A minibinder against a Gluconobacter japonicus restriction endonuclease

We start with a 63-residue helical minibinder that lays its first and third helices, and the loops at either end, against its target, a restriction endonuclease from Gluconobacter japonicus.

Target sequence: MLMMIPNVKTGLDFERYCFEQLQKRGWNVRHIGAVGDFGCDLLATTGKSVVAIQCKYYSKSVGPKCVQEVFASLHYHRATHAAVVCNSGFTAACRKLAAATNVALVEADNLGSLTERLGVDADGIRRTPGVKRACIHCRQPIRVPLEGKPLRLRCTFCWEEGIYDRDGGEPLPAKRSIKKPPGAGGL

Starting design: QRKYKNLDRSVVLSAFDSFMKGAPEYIDKKEAKKLKKKIKKASKKELNKTLQDVEKLMTKYYQ

Predicted structure:
Amino acid sequence: MLMMIPNVKTGLDFERYCFEQLQKRGWNVRHIGAVGDFGCDLLATTGKSVVAIQCKYYSKSVGPKCVQEVFASLHYHRATHAAVVCNSGFTAACRKLAAATNVALVEADNLGSLTERLGVDADGIRRTPGVKRACIHCRQPIRVPLEGKPLRLRCTFCWEEGIYDRDGGEPLPAKRSIKKPPGAGGL
Amino acid sequence: QRKYKNLDRSVVLSAFDSFMKGAPEYIDKKEAKKLKKKIKKASKKELNKTLQDVEKLMTKYYQ
Repeated sequence: MLMMIPNVKTGLDFERYCFEQLQKRGWNVRHIGAVGDFGCDLLATTGKSVVAIQCKYYSKSVGPKCVQEVFASLHYHRATHAAVVCNSGFTAACRKLAAATNVALVEADNLGSLTERLGVDADGIRRTPGVKRACIHCRQPIRVPLEGKPLRLRCTFCWEEGIYDRDGGEPLPAKRSIKKPPGAGGL
Repeated sequence: QRKYKNLDRSVVLSAFDSFMKGAPEYIDKKEAKKLKKKIKKASKKELNKTLQDVEKLMTKYYQ
């Protein structure tokens, strides 16, 4: 599926877009692709995880060459993880090589869940299982832990609180919310 | 193609060993052993070529 991204027309625009999306999500991001072709455009750090990222802006599915490139870059930069982010899809050969090398393949609209795609939290620890539920306020998917009781959760997208039942009960708004400052966006 | 500045032998070996860990059972083990020996004996000037050889090995089985 080809993703349309406003104000992105080039590979460089796409790298900037990925940088901004990760930064908004609390990653410490370094842009390193401007100097050379080391197979890595961004280094993103959160907690103990360092992720080597190659960004591909293509009209067609991305092939396995990007995986070999970011895999080499992973080792060169002594990163802990590697990912390829694209605006399109990945070929079957790409997916096979990525699985064999533990390289994450990420569509650009899933950058907000990179830690989940890597199977880590902010400290690199595997997260507890959960289910996806729509936020009562913004409808974006949020993770609800597999607990036996309704949980008060803050949406990572709109920052509003709601009460969620893992078993599919209708989410309820929190009785009180702390308002976001003017100009604050979602994550 | 790509050349990494100040490439260290340990980096190329790390990439090779990591790939072999996930490689298919039917991989040509003689070819892999020969490449590892080449990496261990490579001069600093040759290390980029040996990394390219690791990349070729990676794609040989995933075309």

The binder's first helix rests on the target's Phe71, His75 and Tyr76, and its third on Gln68, Phe71, Ala72 and Leu97. Its N-terminal loop reaches the target's Phe38, while its C-terminal end lies near Lys96 and Ala100. Everything we will see, structures and binding effects alike, is computed rather than measured. Each candidate makes a substitution in the best design so far and is judged against that design.

1. We begin with p.Met58Ala. In the binder's third helix, Met58 lies against the target's Gln68, Phe71 and Leu97. The candidate is expected to be a much weaker binder. No reliable pose emerges, probably because a methyl group cannot fill the largely hydrophobic space that methionine occupies.

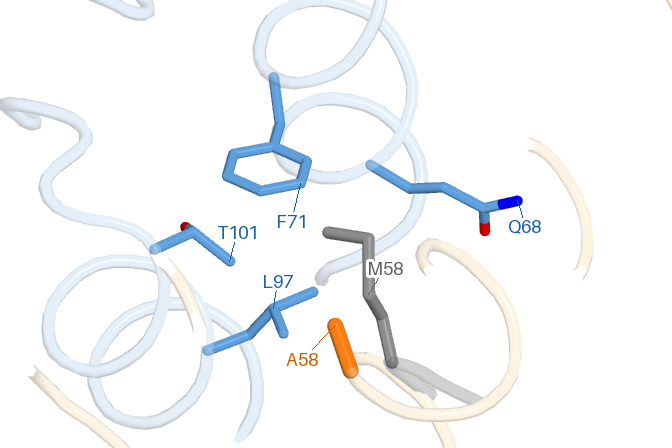
Here is p.Met58Ala, with the old side chain in gray, the new one in orange, and target residues Gln68, Phe71, Leu97 and Thr101 in blue. Each close-up shows one of several predicted models, with close polar atoms joined by dashes; the description keeps to bonds found in a majority of the models.

2. Now take p.Gln63Ile, at the binder's C-terminus, where glutamine only grazes the target's Ala93. We expect a weaker binder, and its placement becomes uncertain. So slight an original contact does little to explain that.

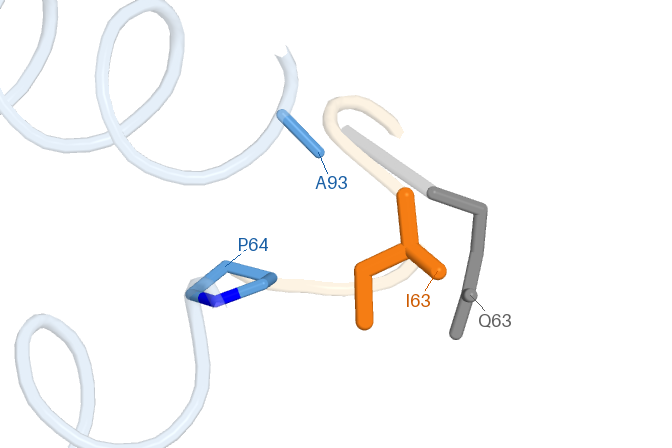
The site of p.Gln63Ile, with target Pro64 and Ala93.

3. With p.Val11Leu we move to the first helix, where valine nestles against the target's His75 and Tyr76. A far weaker binder is predicted, with no dependable pose. Leucine reaches farther than valine, which suggests that this spot has little room to spare.

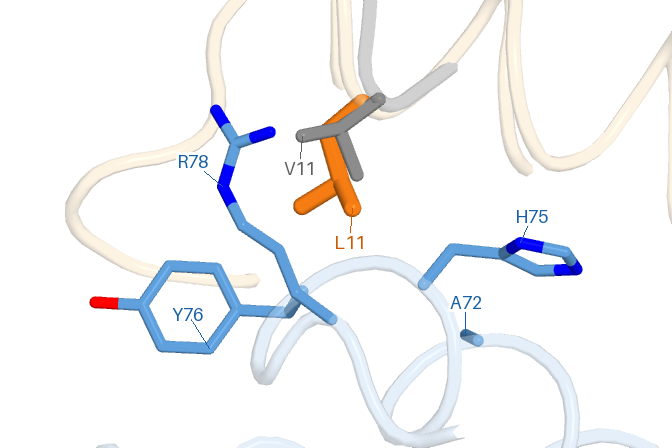
A close view of p.Val11Leu among target Ala72, His75, Tyr76 and Arg78.

4. In the N-terminal loop, p.Tyr4Phe removes a hydroxyl. The tyrosine hydrogen-bonds to the backbone of the target's Phe38 and leans on Ala72 and Tyr76. This candidate is expected to be a stronger binder, and we carry it forward. Phenylalanine contacts Phe38, Ala72, Ser73 and Tyr76, and the binder's Leu7 now meets Tyr76, although its Arg2 loses a salt bridge to Glu69. Snug nonpolar packing seems to be worth more here than the hydrogen bond.

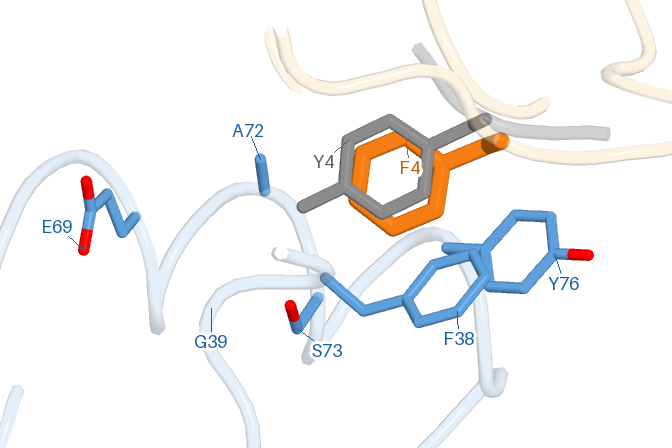
The substitution p.Tyr4Phe, surrounded by target Phe38, Gly39, Glu69, Ala72, Ser73 and Tyr76.

5. Back in the first helix, p.Ala15Ser adds a hydroxyl to a residue touching the target's His75. The prediction is for a weaker binder. Serine keeps that contact, but the binder's Ser14 loses its hydrogen bond to His75. A polar group may disturb the local fit, and serine also favors helices less than alanine.

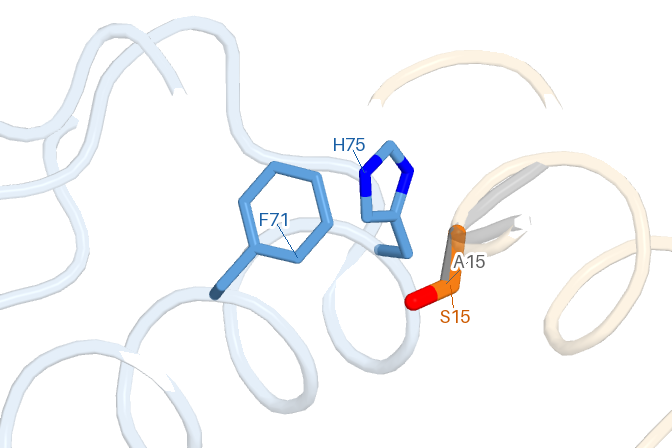
Target Phe71 and His75 beside p.Ala15Ser, with the old binder laid onto the new pose.

6. At the same position, p.Ala15Met puts a long, flexible chain in place of the alanine against the target's His75. Expected binding is essentially unchanged, so alanine stays. Methionine extends to Phe71 and Ala72 as well as His75, while the binder's Leu7 leaves Tyr76. The gains and the loss may simply cancel.

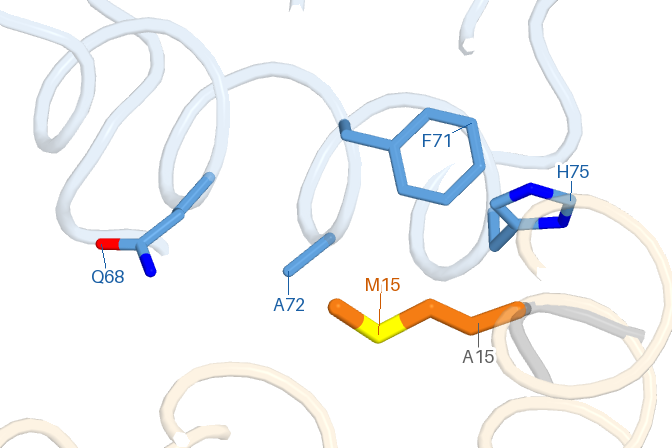
A view of p.Ala15Met with target Gln68, Phe71, Ala72 and His75.

7. Next, p.Glu55Asn shortens and neutralizes a third-helix residue that rests on the target's Gln68. This one is expected to bind more weakly. Asn55 still touches Gln68 and makes a backbone hydrogen bond to it, but the binder's Met58 and Thr59 lose their packing there, and its Asp8 loses a salt bridge to Arg78. The shorter side chain may support this helix less well against the target.

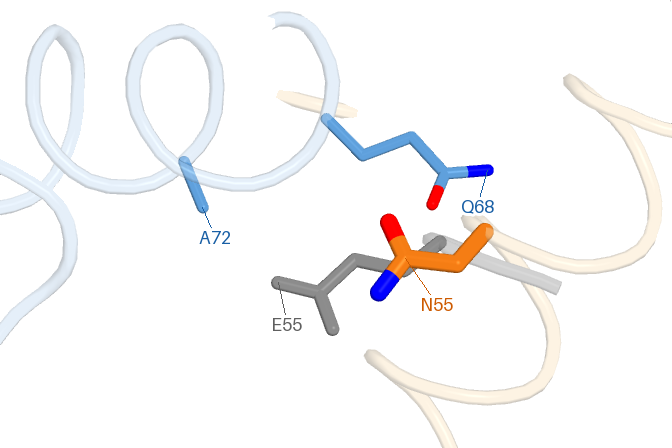
Target Gln68 and Ala72 alongside p.Glu55Asn.

8. Near the C-terminus, p.Tyr62Phe alters a ring lying across the target's Lys96, Leu97 and Ala100. We expect neither a stronger nor a weaker binder, and tyrosine is retained. Phenylalanine meets the same residues, so the ring apparently does the work without needing the hydroxyl.

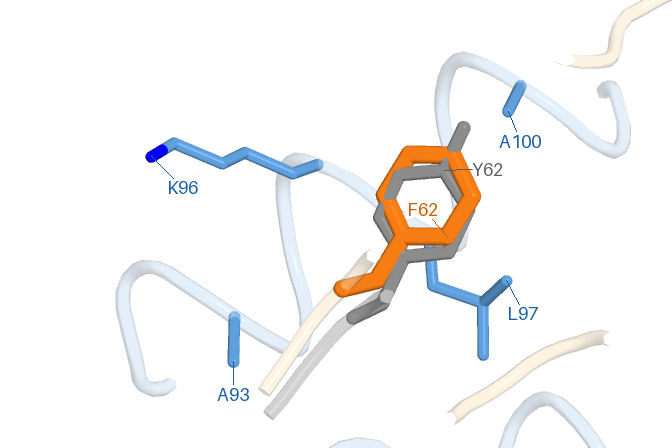
The substitution p.Tyr62Phe, facing target Ala93, Lys96, Leu97 and Ala100.

9. For p.Gln63Trp we return to the terminal glutamine, which now brushes the target's Pro64 and Ala93. A weaker binder is the expected result. Tryptophan hardly reaches Ala93, and the binder's Leu7, Leu51 and Met58 lose contact with Tyr76, Ala72 and Gln68, respectively. As with isoleucine, a hydrophobic group here may unsettle the pose without finding a useful surface to cover.

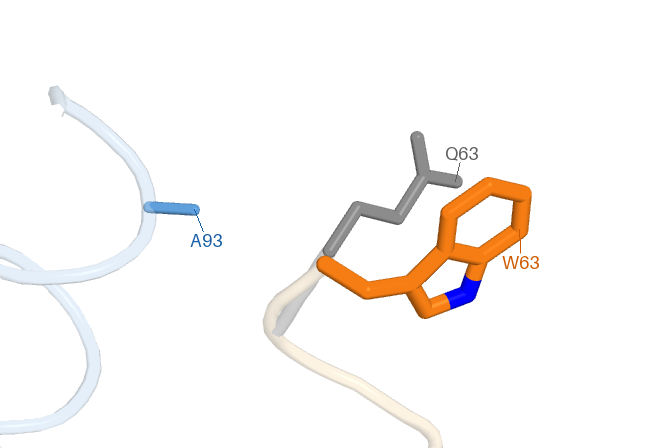
A close view of p.Gln63Trp near target Ala93.

10. Consider p.Phe19Tyr, in the first helix, where the binder's ring sits against the target's Phe71. The candidate comes out as a weaker binder in the prediction. Tyrosine keeps Phe71 and adds Thr101, but the binder's Met58 slips off Gln68. Accommodating the hydroxyl may shift the neighboring packing.

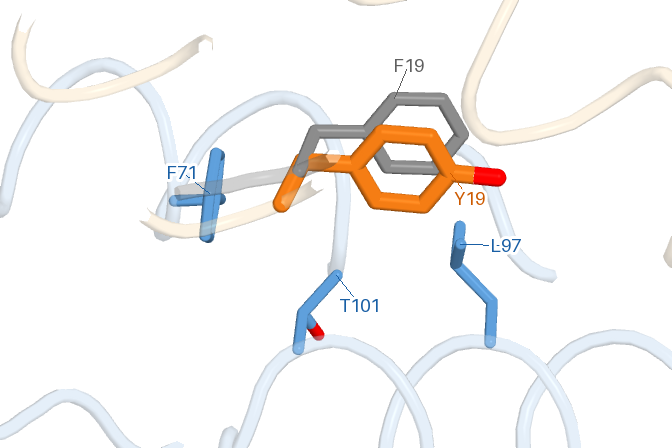
Target Phe71, Leu97 and Thr101 around p.Phe19Tyr.

11. The substitution p.Ser14His replaces a small first-helix residue that both touches and hydrogen-bonds to the target's His75. Binding is expected to weaken. Histidine makes only glancing contact with His75, the hydrogen bond disappears, and the binder's Leu7 and Val11 part from Tyr76. The ring is probably too bulky to reproduce serine's close approach.

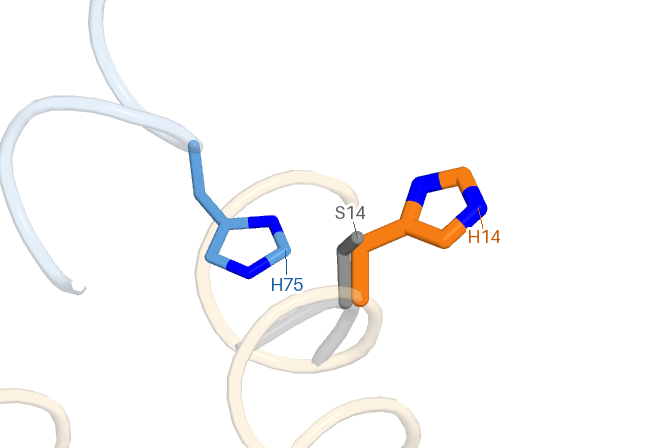
The site of p.Ser14His, beside target His75.

12. At the N-terminal end we have p.Arg2His. Arginine stretches along the target's Asp37, Phe38 and Glu69. Here we expect a weaker binder. Histidine retains just a faint contact with Glu69; being shorter and mostly uncharged, it is presumably a poorer match for this acidic patch.

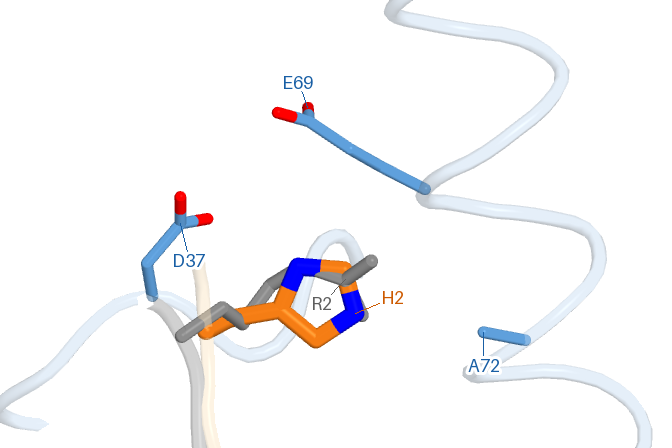
Target Asp37, Glu69 and Ala72 near p.Arg2His, with the old binder laid onto the new pose.

13. In the first helix, p.Ser10Asp changes a residue that hydrogen-bonds to the target's Arg78. The candidate should bind about as well as before, by prediction, so serine remains. Aspartate forms a salt bridge with Arg78, but the cost of stripping water from the charges may offset their attraction.

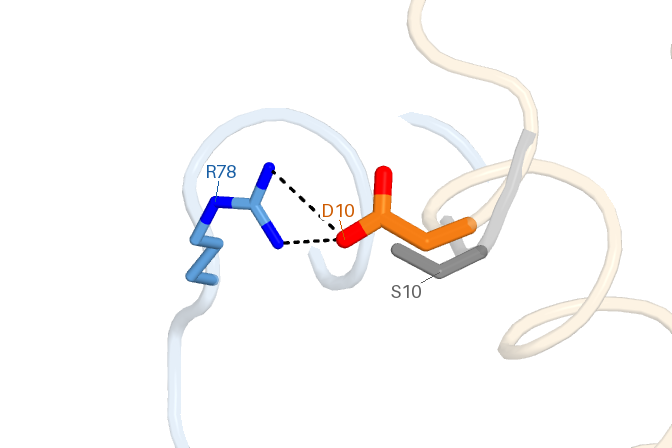
The substitution p.Ser10Asp, next to target Arg78.

14. Now p.Leu7Val trims a loop residue that leans on the target's Tyr76. It is expected to make a weaker binder. Valine still touches Tyr76, and the binder's Arg2 and Phe4 pick up Gly39, but its Leu51 loses Ala72 and its Met58 loses Leu97. Perhaps the loop draws closer at the third helix's expense.

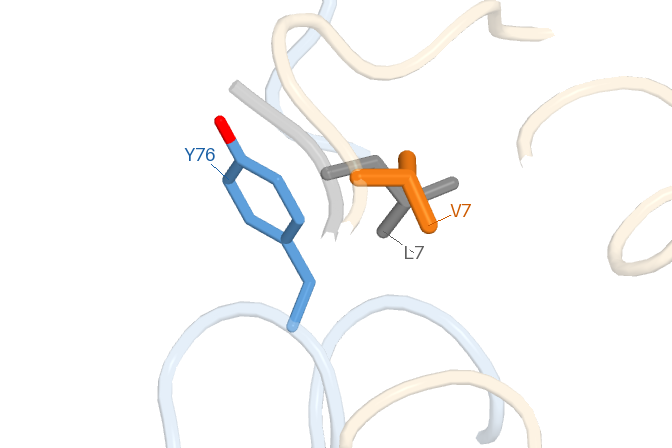
A view of p.Leu7Val against target Tyr76.

15. With p.Ala15Ile we revisit the alanine facing the target's His75. The expectation is a much weaker binder, and no trustworthy pose is found. Since methionine is tolerated, size alone is an unlikely cause. Isoleucine branches right beside the backbone, and may be unable to bend away from a clash.

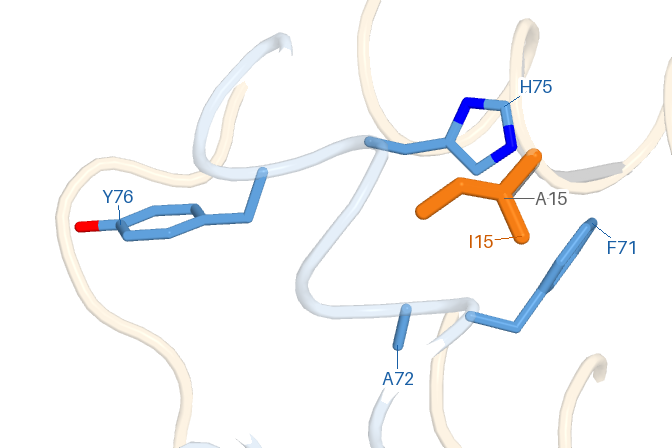
Target Phe71, Ala72, His75 and Tyr76 around p.Ala15Ile, with the variant laid onto the earlier design's pose.

16. In the third helix, p.Val54Ile enlarges a residue that has no consistent contact with the target. We expect a stronger binder, and this becomes the best design so far. Isoleucine makes no lasting target contact either, but the binder's Thr59 switches from packing against Gln68 to hydrogen-bonding with it. The effect looks indirect, possibly through packing within the binder.

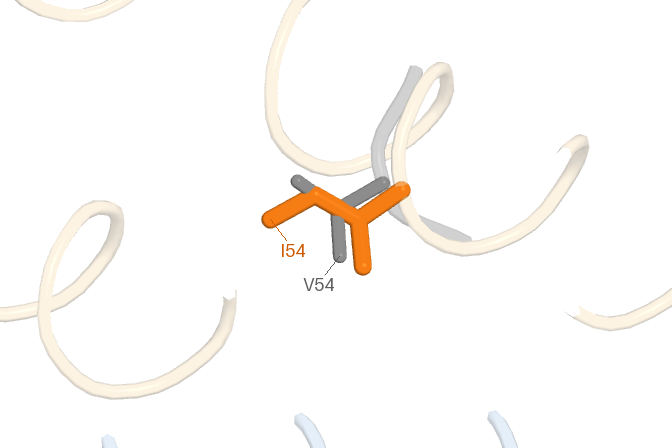
A close view of p.Val54Ile, with no target residue near enough to be drawn.

17. Next door, p.Glu55Tyr replaces the glutamate that touches the target's Gln68 and now makes a backbone hydrogen bond to it. A stronger binder is expected, and we keep the substitution. Tyrosine preserves both interactions and also covers Ala72, so its broader surface probably explains the gain. The binder's Asp8 loses its salt bridge to Arg78, as it does with asparagine here, so that loss alone does not appear decisive.

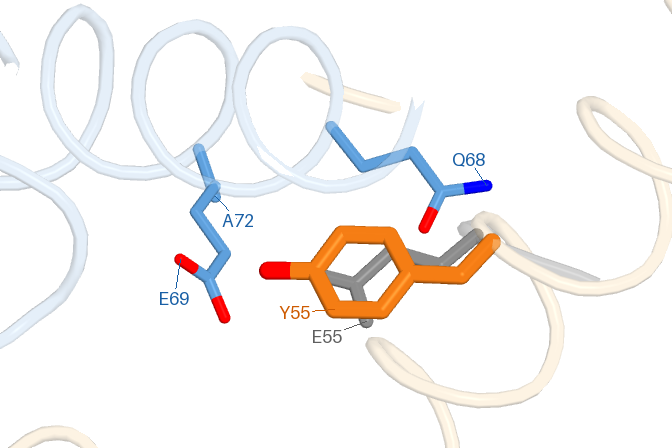
The substitution p.Glu55Tyr, with target Gln68, Glu69 and Ala72.

18. Take p.Phe19Leu, which swaps the binder's ring against the target's Phe71 for an aliphatic chain. This candidate is expected to be a weaker binder. Leucine still meets Phe71, but the binder's Tyr62 loses Lys96. Together with the tyrosine result, this suggests that the site suits an unadorned aromatic ring.

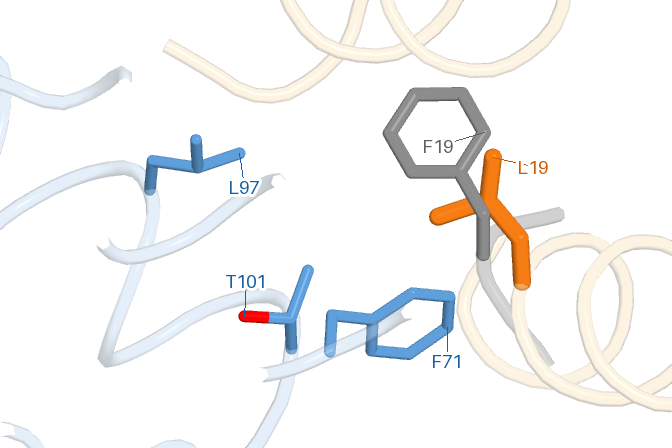
A view of p.Phe19Leu among target Phe71, Leu97 and Thr101.

The best design overall is therefore candidate 17, carrying p.Tyr4Phe, p.Val54Ile and p.Glu55Tyr. It is expected to be a far stronger binder than the starting design, and its interface is predicted with confidence.

Final design: QRKFKNLDRSVVLSAFDSFMKGAPEYIDKKEAKKLKKKIKKASKKELNKTLQDIYKLMTKYYQ

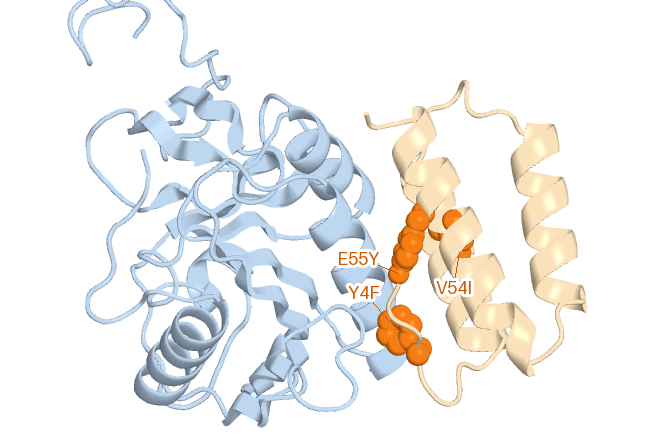
The whole final complex, with the target in pale blue, the binder in pale orange, and side chains that differ from the start as orange spheres.

So what does this target want? The predictions favor close, largely nonpolar packing along its helix from Gln68 to Tyr76. On the binder, that means phenylalanine at 4, leucine at 7, compact valine at 11, phenylalanine at 19, tyrosine at 55 and long, hydrophobic methionine at 58, with isoleucine at 54 helping indirectly. Position 15 accepts alanine or flexible methionine, and either tyrosine or phenylalanine at 62 covers the target's Lys96, Leu97 and Ala100.

Among polar residues, the predictions favor a small serine at 14 for the target's His75, and arginine at 2, which ends up in a salt bridge with Asp37. A salt bridge from position 10 offers no evident advantage. They argue against shortening residues 2, 7, 55 or 58, enlarging 11 or 14, putting serine or isoleucine at 15, replacing Phe19 with tyrosine or leucine, and making the terminal residue hydrophobic.